# A minibinder against phosphoenolpyruvate guanylyltransferase

The surface that this binder covered on bacterial phosphoenolpyruvate guanylyltransferase was mostly helical, with leucine, alanine and valine side chains lying among acidic residues.

Target sequence: MRVIAVPVKSLAGAKRRVAPELTPLERGALTLAMLEDVLDAAQAVTGWETWVISPDEVVLEIAVHRGARSVPEEKPPLASAVRQVERLALERKADALAVLPGDLPLITTEALTAALRTLGPVVLAPSHDEVGTNLLLRRPPRAIPARFGPQSFRRHLDQAEARGLPAAVVDRRELSFDLDLPSDILTLLATGRRGRARQVCLEMDLRERLTAQG

Starting binder, 91 residues: MNEKNQKLLDKIREMADDERKTYDAGGLFEQFLDIAEALLKAQKSGSDNQEELKQQLLDKIDEIFDSLADAQAKQTKRDKKLLKWLMRRIF

Every structure and outcome described here was computed, and none was measured. In the starting model, binder helices 1 and 4 supplied most of the interface. Each step applied one or more swaps to the parent sequence, meaning the best design so far, and only improvements were carried forward.

## Step 1: K7N+L82R+I90V

Binder Lys7 lay against target Glu57, Leu82 against target Leu25, Glu26 and Met204, and Ile90 against target Val58. Judged against the parent sequence, the variant's predicted hold was looser. It could not be placed reliably on the target. A charge in the partly nonpolar site of Leu82 may have been costly, but the swaps were not separated.

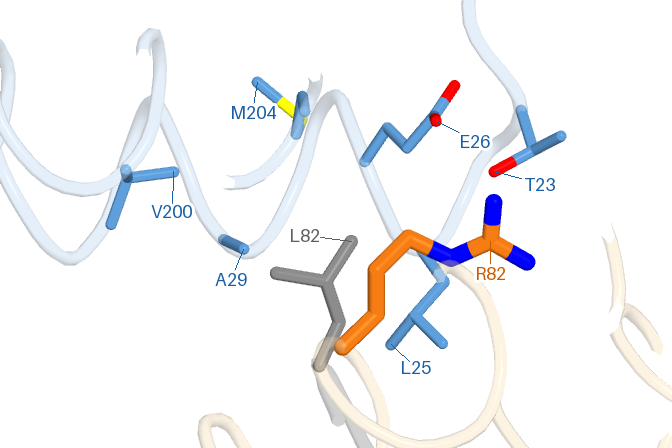
L82R overlaid on the parent's pose, with the old side chain gray, the new one orange, and target residues including Leu25, Glu26 and Met204 blue. Here and below, any dashes link polar atoms that lie close in one sampled model; a bond that most other predictions lack is treated as absent in the text.

## Step 2: K11H+L82Y+I90Q

Binder Leu82 and Ile90 changed again, along with Lys11, which hydrogen-bonded to target Ser10 and touched Asp56. The computation marked this as probably a worse binder. No dependable pose emerged, though replacing aliphatic side chains with more polar ones plausibly disturbed the packing.

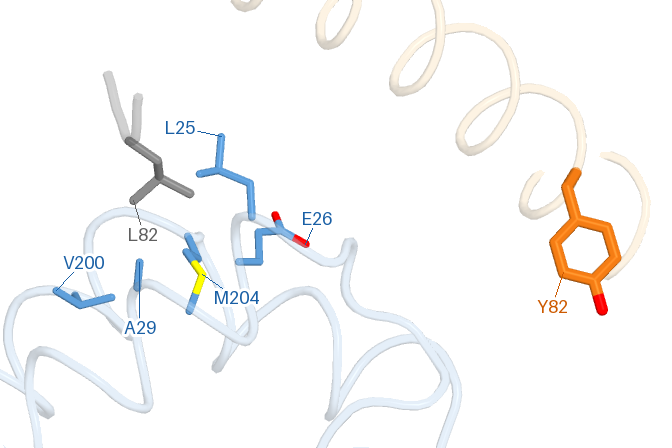
L82Y overlaid on the parent's pose, near target Leu25, Glu26 and Met204.

## Step 3: W85F

Binder Trp85 covered target Ala29, Leu32, Ala33 and Val200. The W85F swap reduced predicted affinity. The new contacts were uncertain, but alanines leave room for a broad ring, and phenylalanine probably filled that space less fully.

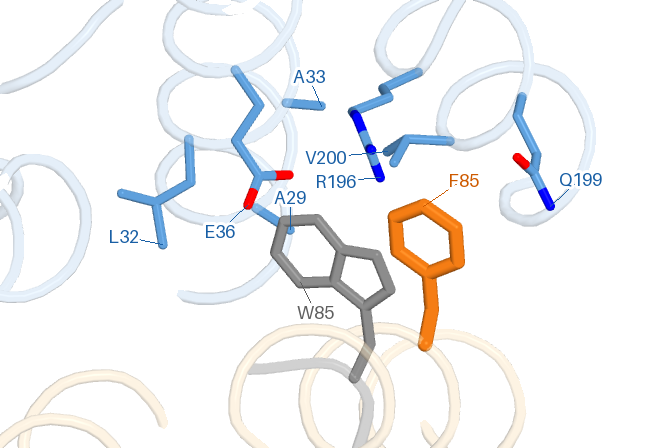
W85F beside target Ala29, Leu32, Ala33 and Val200.

## Step 4: I90H

Binder Ile90, which rested on target Val58, was now swapped alone. The modelled hold was looser than the parent's, and the pose was unresolved. A polar imidazole is presumably a poorer partner for valine than a branched hydrocarbon.

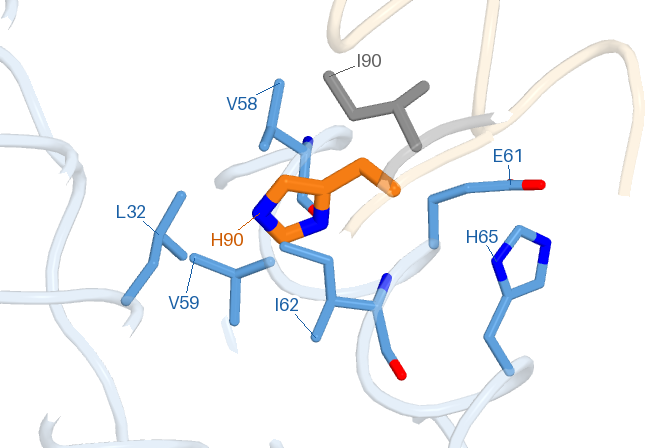
I90H overlaid on the parent's pose, near target Val58, Ile62 and His65.

## Step 5: K74P

Binder Lys74, in helix 4, had no persistent contact with the target. K74P was predicted to be a far better binder and became the parent sequence. Pro74 made no lasting contact either, but binder Gln75 gained packing against target Thr23 and a hydrogen bond to Arg209, while binder Asp79 gained a hydrogen bond to Thr23. Proline restricts the backbone, so it may have acted by repositioning the residues that followed it.

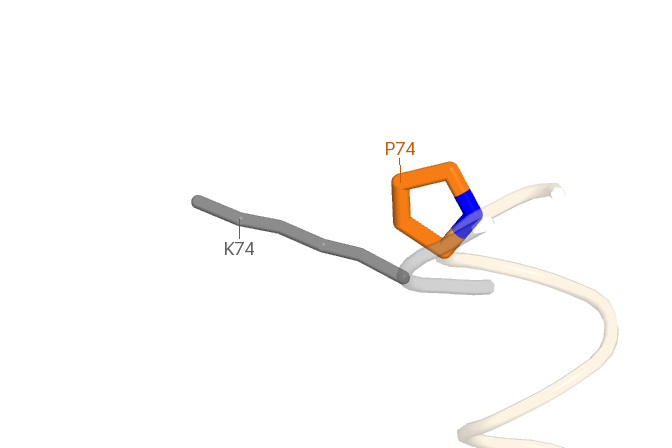
K74P, with no target residue close enough to be drawn.

## Step 6: L8R+W85F

In the new parent, binder Leu8 in helix 1 touched target Glu57, Val58 and Glu61, and Trp85 touched target Ala29. The paired swaps greatly reduced predicted affinity and left no trustworthy pose. W85F had already been unfavorable alone, and removing the leucine may have weakened the packing of helix 1 as well.

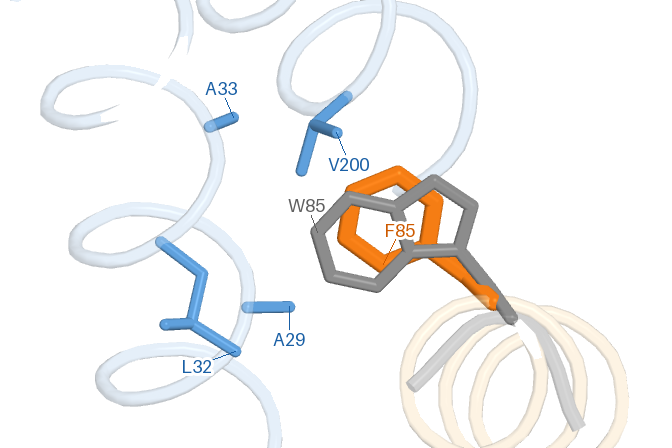
W85F with target Ala29, Leu32, Ala33 and Val200.

## Step 7: L8R+M15I

The same swap of binder Leu8 was paired with one at Met15, which lay against target Leu11 and Gly28. The computed hold was looser than that of the parent sequence. Arg8 formed a salt bridge with target Glu61 but gave up Val58, and Ile15 found no stable partner. Binder Glu19 gained contact with target Leu25, while the contacts acquired in step 5 disappeared. The new ion pair apparently did not repay these losses.

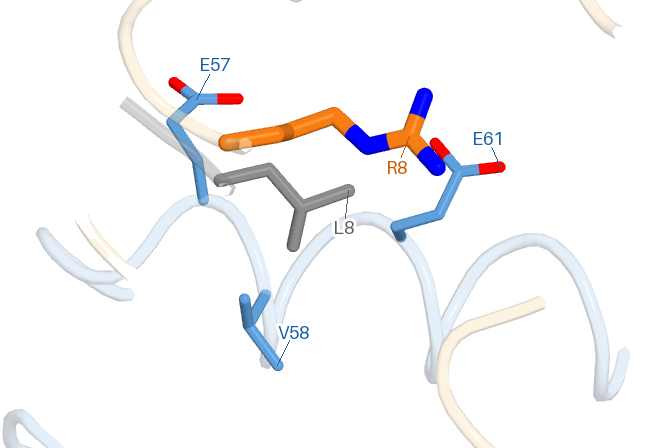
L8R beside target Glu57, Val58 and Glu61.

## Step 8: R78K

Binder Arg78, in helix 4, formed salt bridges with target Glu26 and Asp205 and leaned on Met204 and Arg209. By prediction, R78K was probably a worse binder. Lys78 kept only the bridge to Asp205, and the contacts from step 5 were again lost. Charge alone seemed insufficient, perhaps because arginine's broad guanidinium group can span separate carboxylates more readily than lysine's amine.

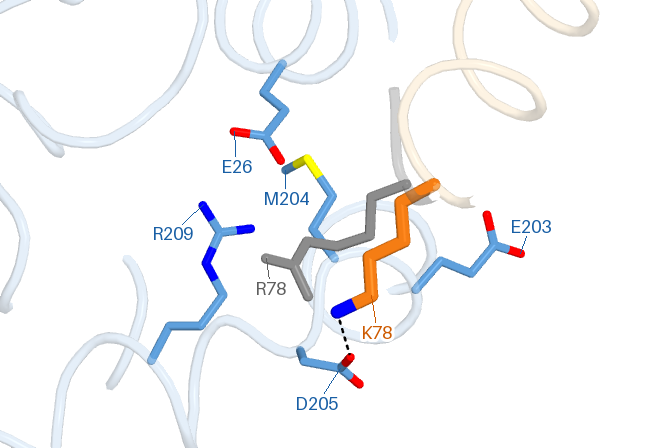
R78K among target Glu26, Met204, Asp205 and Arg209.

## Step 9: L8Y+W85L

Binder Leu8, on target Glu57, Val58 and Glu61, became aromatic, while Trp85, on target Ala29, became aliphatic. The combination sharply lowered computed affinity, and its geometry remained uncertain. Crowding at position 8 or underfilling at position 85 could have been responsible.

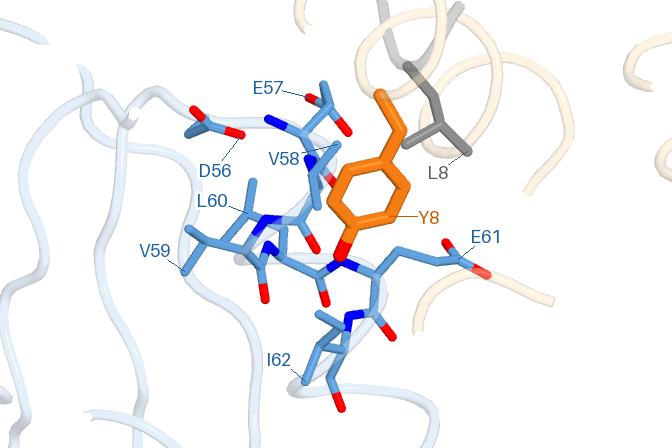
L8Y overlaid on the parent's pose, near target Glu57, Val58 and Glu61.

## Step 10: L8R+K21E

Arginine again replaced binder Leu8 beside target Val58, now with a charge reversal at Lys21, a binder loop residue with no regular target partner. The predicted hold was far looser than the parent's. Without a reliable pose, contacts could not explain why this pair fared worse than L8R+M15I.

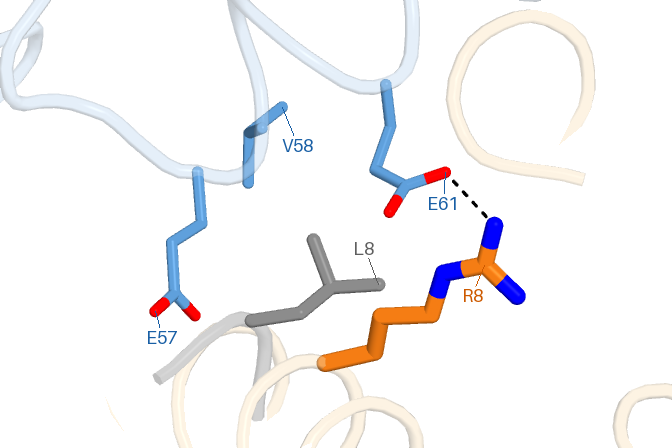
L8R facing target Glu57, Val58 and Glu61.

## Step 11: R78E+D79A+L82M

Binder Arg78 bridged target Glu26 and Asp205, Asp79 hydrogen-bonded to target Thr23, and Leu82 touched target Glu26 and Met204. The variant was modelled as a much worse binder, with no credible placement. Repulsion between Glu78 and the target's carboxylates was a likely contributor, although the other swaps may have shared the cost.

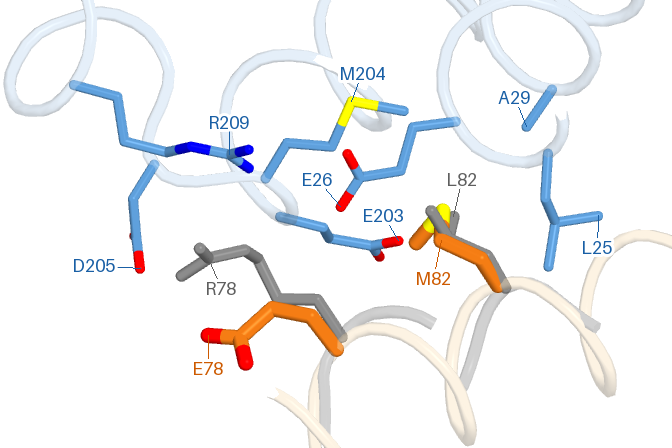
R78E and L82M near target Leu25, Glu26, Met204 and Asp205.

## Step 12: R78V

Here binder Arg78, the partner of target Glu26 and Asp205, changed alone. The swap greatly reduced predicted affinity, and no pose was well defined. Valine has neither charge nor reach, which may explain why it cost more than lysine had.

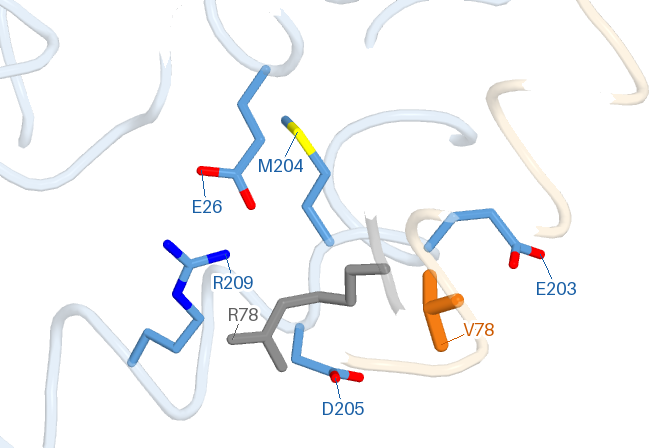
R78V overlaid on the parent's pose, near target Glu26, Met204 and Asp205.

## Step 13: R89Y

Binder Arg89, late in helix 4, formed a salt bridge with target Glu36, touched Ile62 and hydrogen-bonded through its backbone to His65. It also sat near the like charge of target Arg196. Compared with the parent sequence, R89Y had a far looser predicted hold. Its position on the target was unsettled, but losing the salt bridge probably outweighed any relief from repulsion.

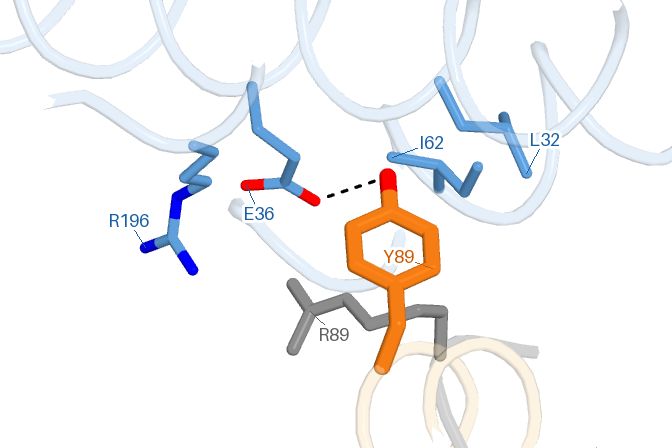
R89Y beside target Leu32, Glu36, Ile62 and Arg196.

## Step 14: R20P+S47A+L86I

Binder loop residues Arg20 and Ser47 had no sustained target contact, and Leu86 in helix 4 only grazed target Leu25, Leu32 and Val58. The prediction indicated a better binder, and all three swaps entered the parent sequence.

Ile86 settled against target Ala29 and Leu32, while Pro20 and Ala47 remained unengaged. The pose shifted, bringing binder Phe29 onto target Pro24, Leu25 and Gly28. Binder Lys7 and Leu8 left target Glu57, and Leu8 also left Val58. Isoleucine's branching may have fitted better, but an effect of the loop swaps could not be excluded.

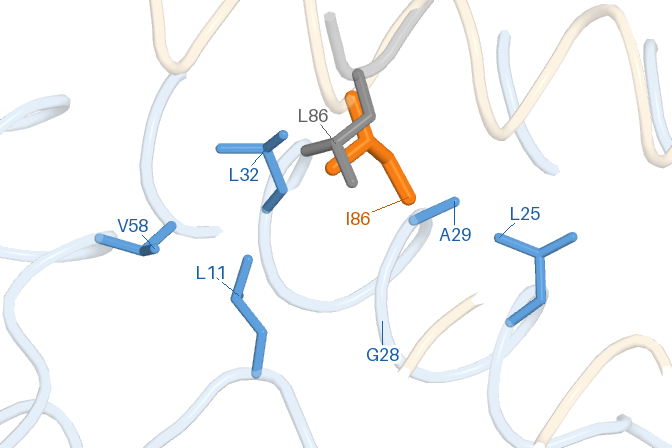
L86I among target Leu25, Ala29, Leu32 and Val58.

## Step 15: D79Y

Binder Asp79 now touched target Leu25 and lay close to the like charge of Glu26. The D79Y swap strongly reduced modelled affinity. Tyr79 contacted target Thr23 and Leu25, and the binder moved: Phe29 lost its new packing, while Lys7, Leu8 and Lys11 engaged target Glu57, Val58 and Ser10, respectively. The bulky ring may have forced a less favorable seating.

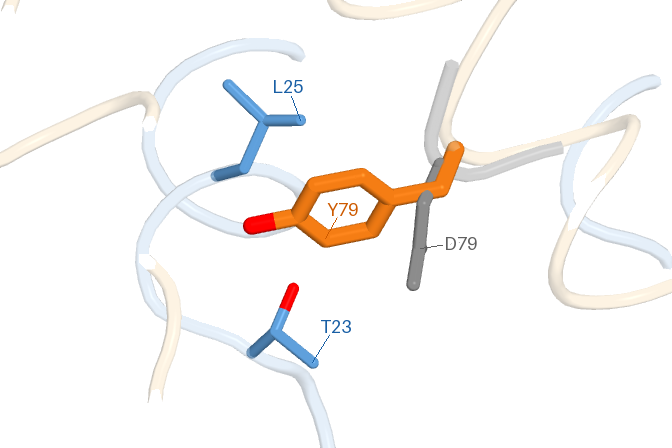
D79Y beside target Thr23 and Leu25.

## Step 16: D18N+W85F+I86Y

Binder Asp18 had no consistent partner in this parent. Trp85 covered target Ala29, Leu32, Ala33 and Val200, and Ile86 shared Ala29 and Leu32. The variant's computed hold was far looser.

Asn18 stayed unengaged, Phe85 kept the tryptophan's partners, and Tyr86 packed more widely, hydrogen-bonding to the backbone of target Leu25 and Ala29. The pose changed, with some gains elsewhere, but binder Phe29 left target Pro24 and Gly28, and binder Leu33 left target Val58. Accommodating tyrosine may have displaced better packing, although W85F carried its own predicted penalty in step 3.

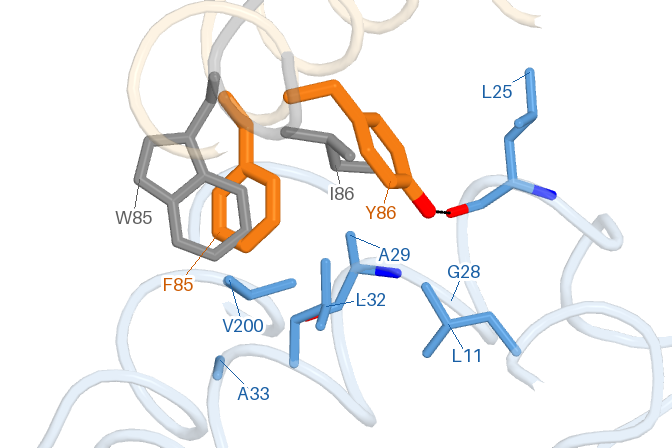
W85F and I86Y near target Leu25, Ala29, Leu32 and Val200.

## Step 17: E19L+K44E

Binder Glu19, in a loop, had no enduring target contact, while Lys44 in helix 2 formed a salt bridge with target Glu57. The swaps enhanced predicted affinity and were kept. Leu19 packed against target Leu25, and Glu44 was left without a partner. The pose shifted, so that binder Phe29 lost its contacts, Lys4 paired with target Glu61, and Lys7 and Leu8 returned to target Glu57. The leucine contact and the reseating of helix 1 plausibly outweighed the losses, but neither swap was tested alone.

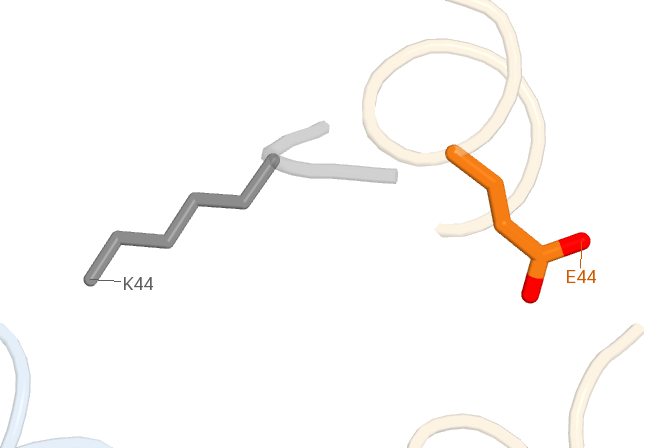
K44E with the earlier binder overlaid on the new pose and no target residue close enough to be drawn.

## The resulting interface

The best design in the series carried E19L+R20P+K44E+S47A+K74P+L86I. It ranked far above the start in predicted binding, and its interface was modelled with confidence.

Final binder: MNEKNQKLLDKIREMADDLPKTYDAGGLFEQFLDIAEALLKAQESGADNQEELKQQLLDKIDEIFDSLADAQAPQTKRDKKLLKWIMRRIF

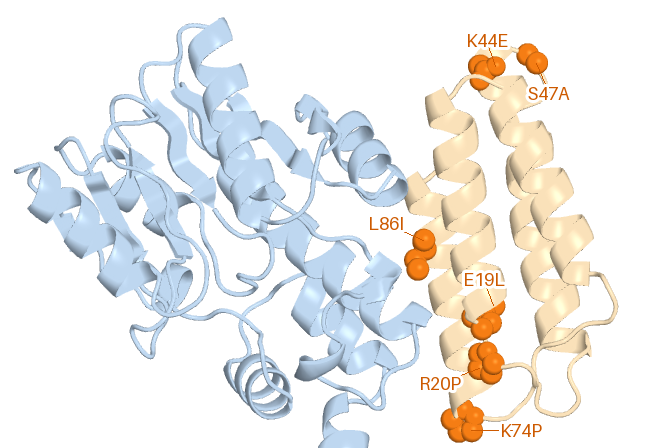
The final complex, with the target pale blue, the binder pale orange, and side chains that differ from the start as orange spheres.

## What the target favors

The predictions favored a helix 4 with a nonpolar face flanked by arginines. Binder Arg78 paired with target Glu26 and Asp205, a role that even lysine filled less well, and binder Arg89 paired with target Glu36. Single swaps also supported the broad ring of Trp85 over target Ala29, Leu32 and Ala33, and aliphatic Ile90 on target Val58. Binder Pro74 helped without a direct contact.

Evidence for other positions came from combined swaps and was less specific. It favored binder Leu8 and Met15 near target Val58, Leu19 and Leu82 on target Leu25, and Ile86 on target Leu32. Binder Lys4 and Lys11 complemented target Glu61 and Asp56 in the final model.

The predictions argued against replacing either flanking arginine, shrinking Trp85, or putting tyrosine at binder position 79. Variants with charged or polar side chains at binder positions 8, 82, 86 or 90 also ranked lower, even when they gained a salt bridge or hydrogen bond.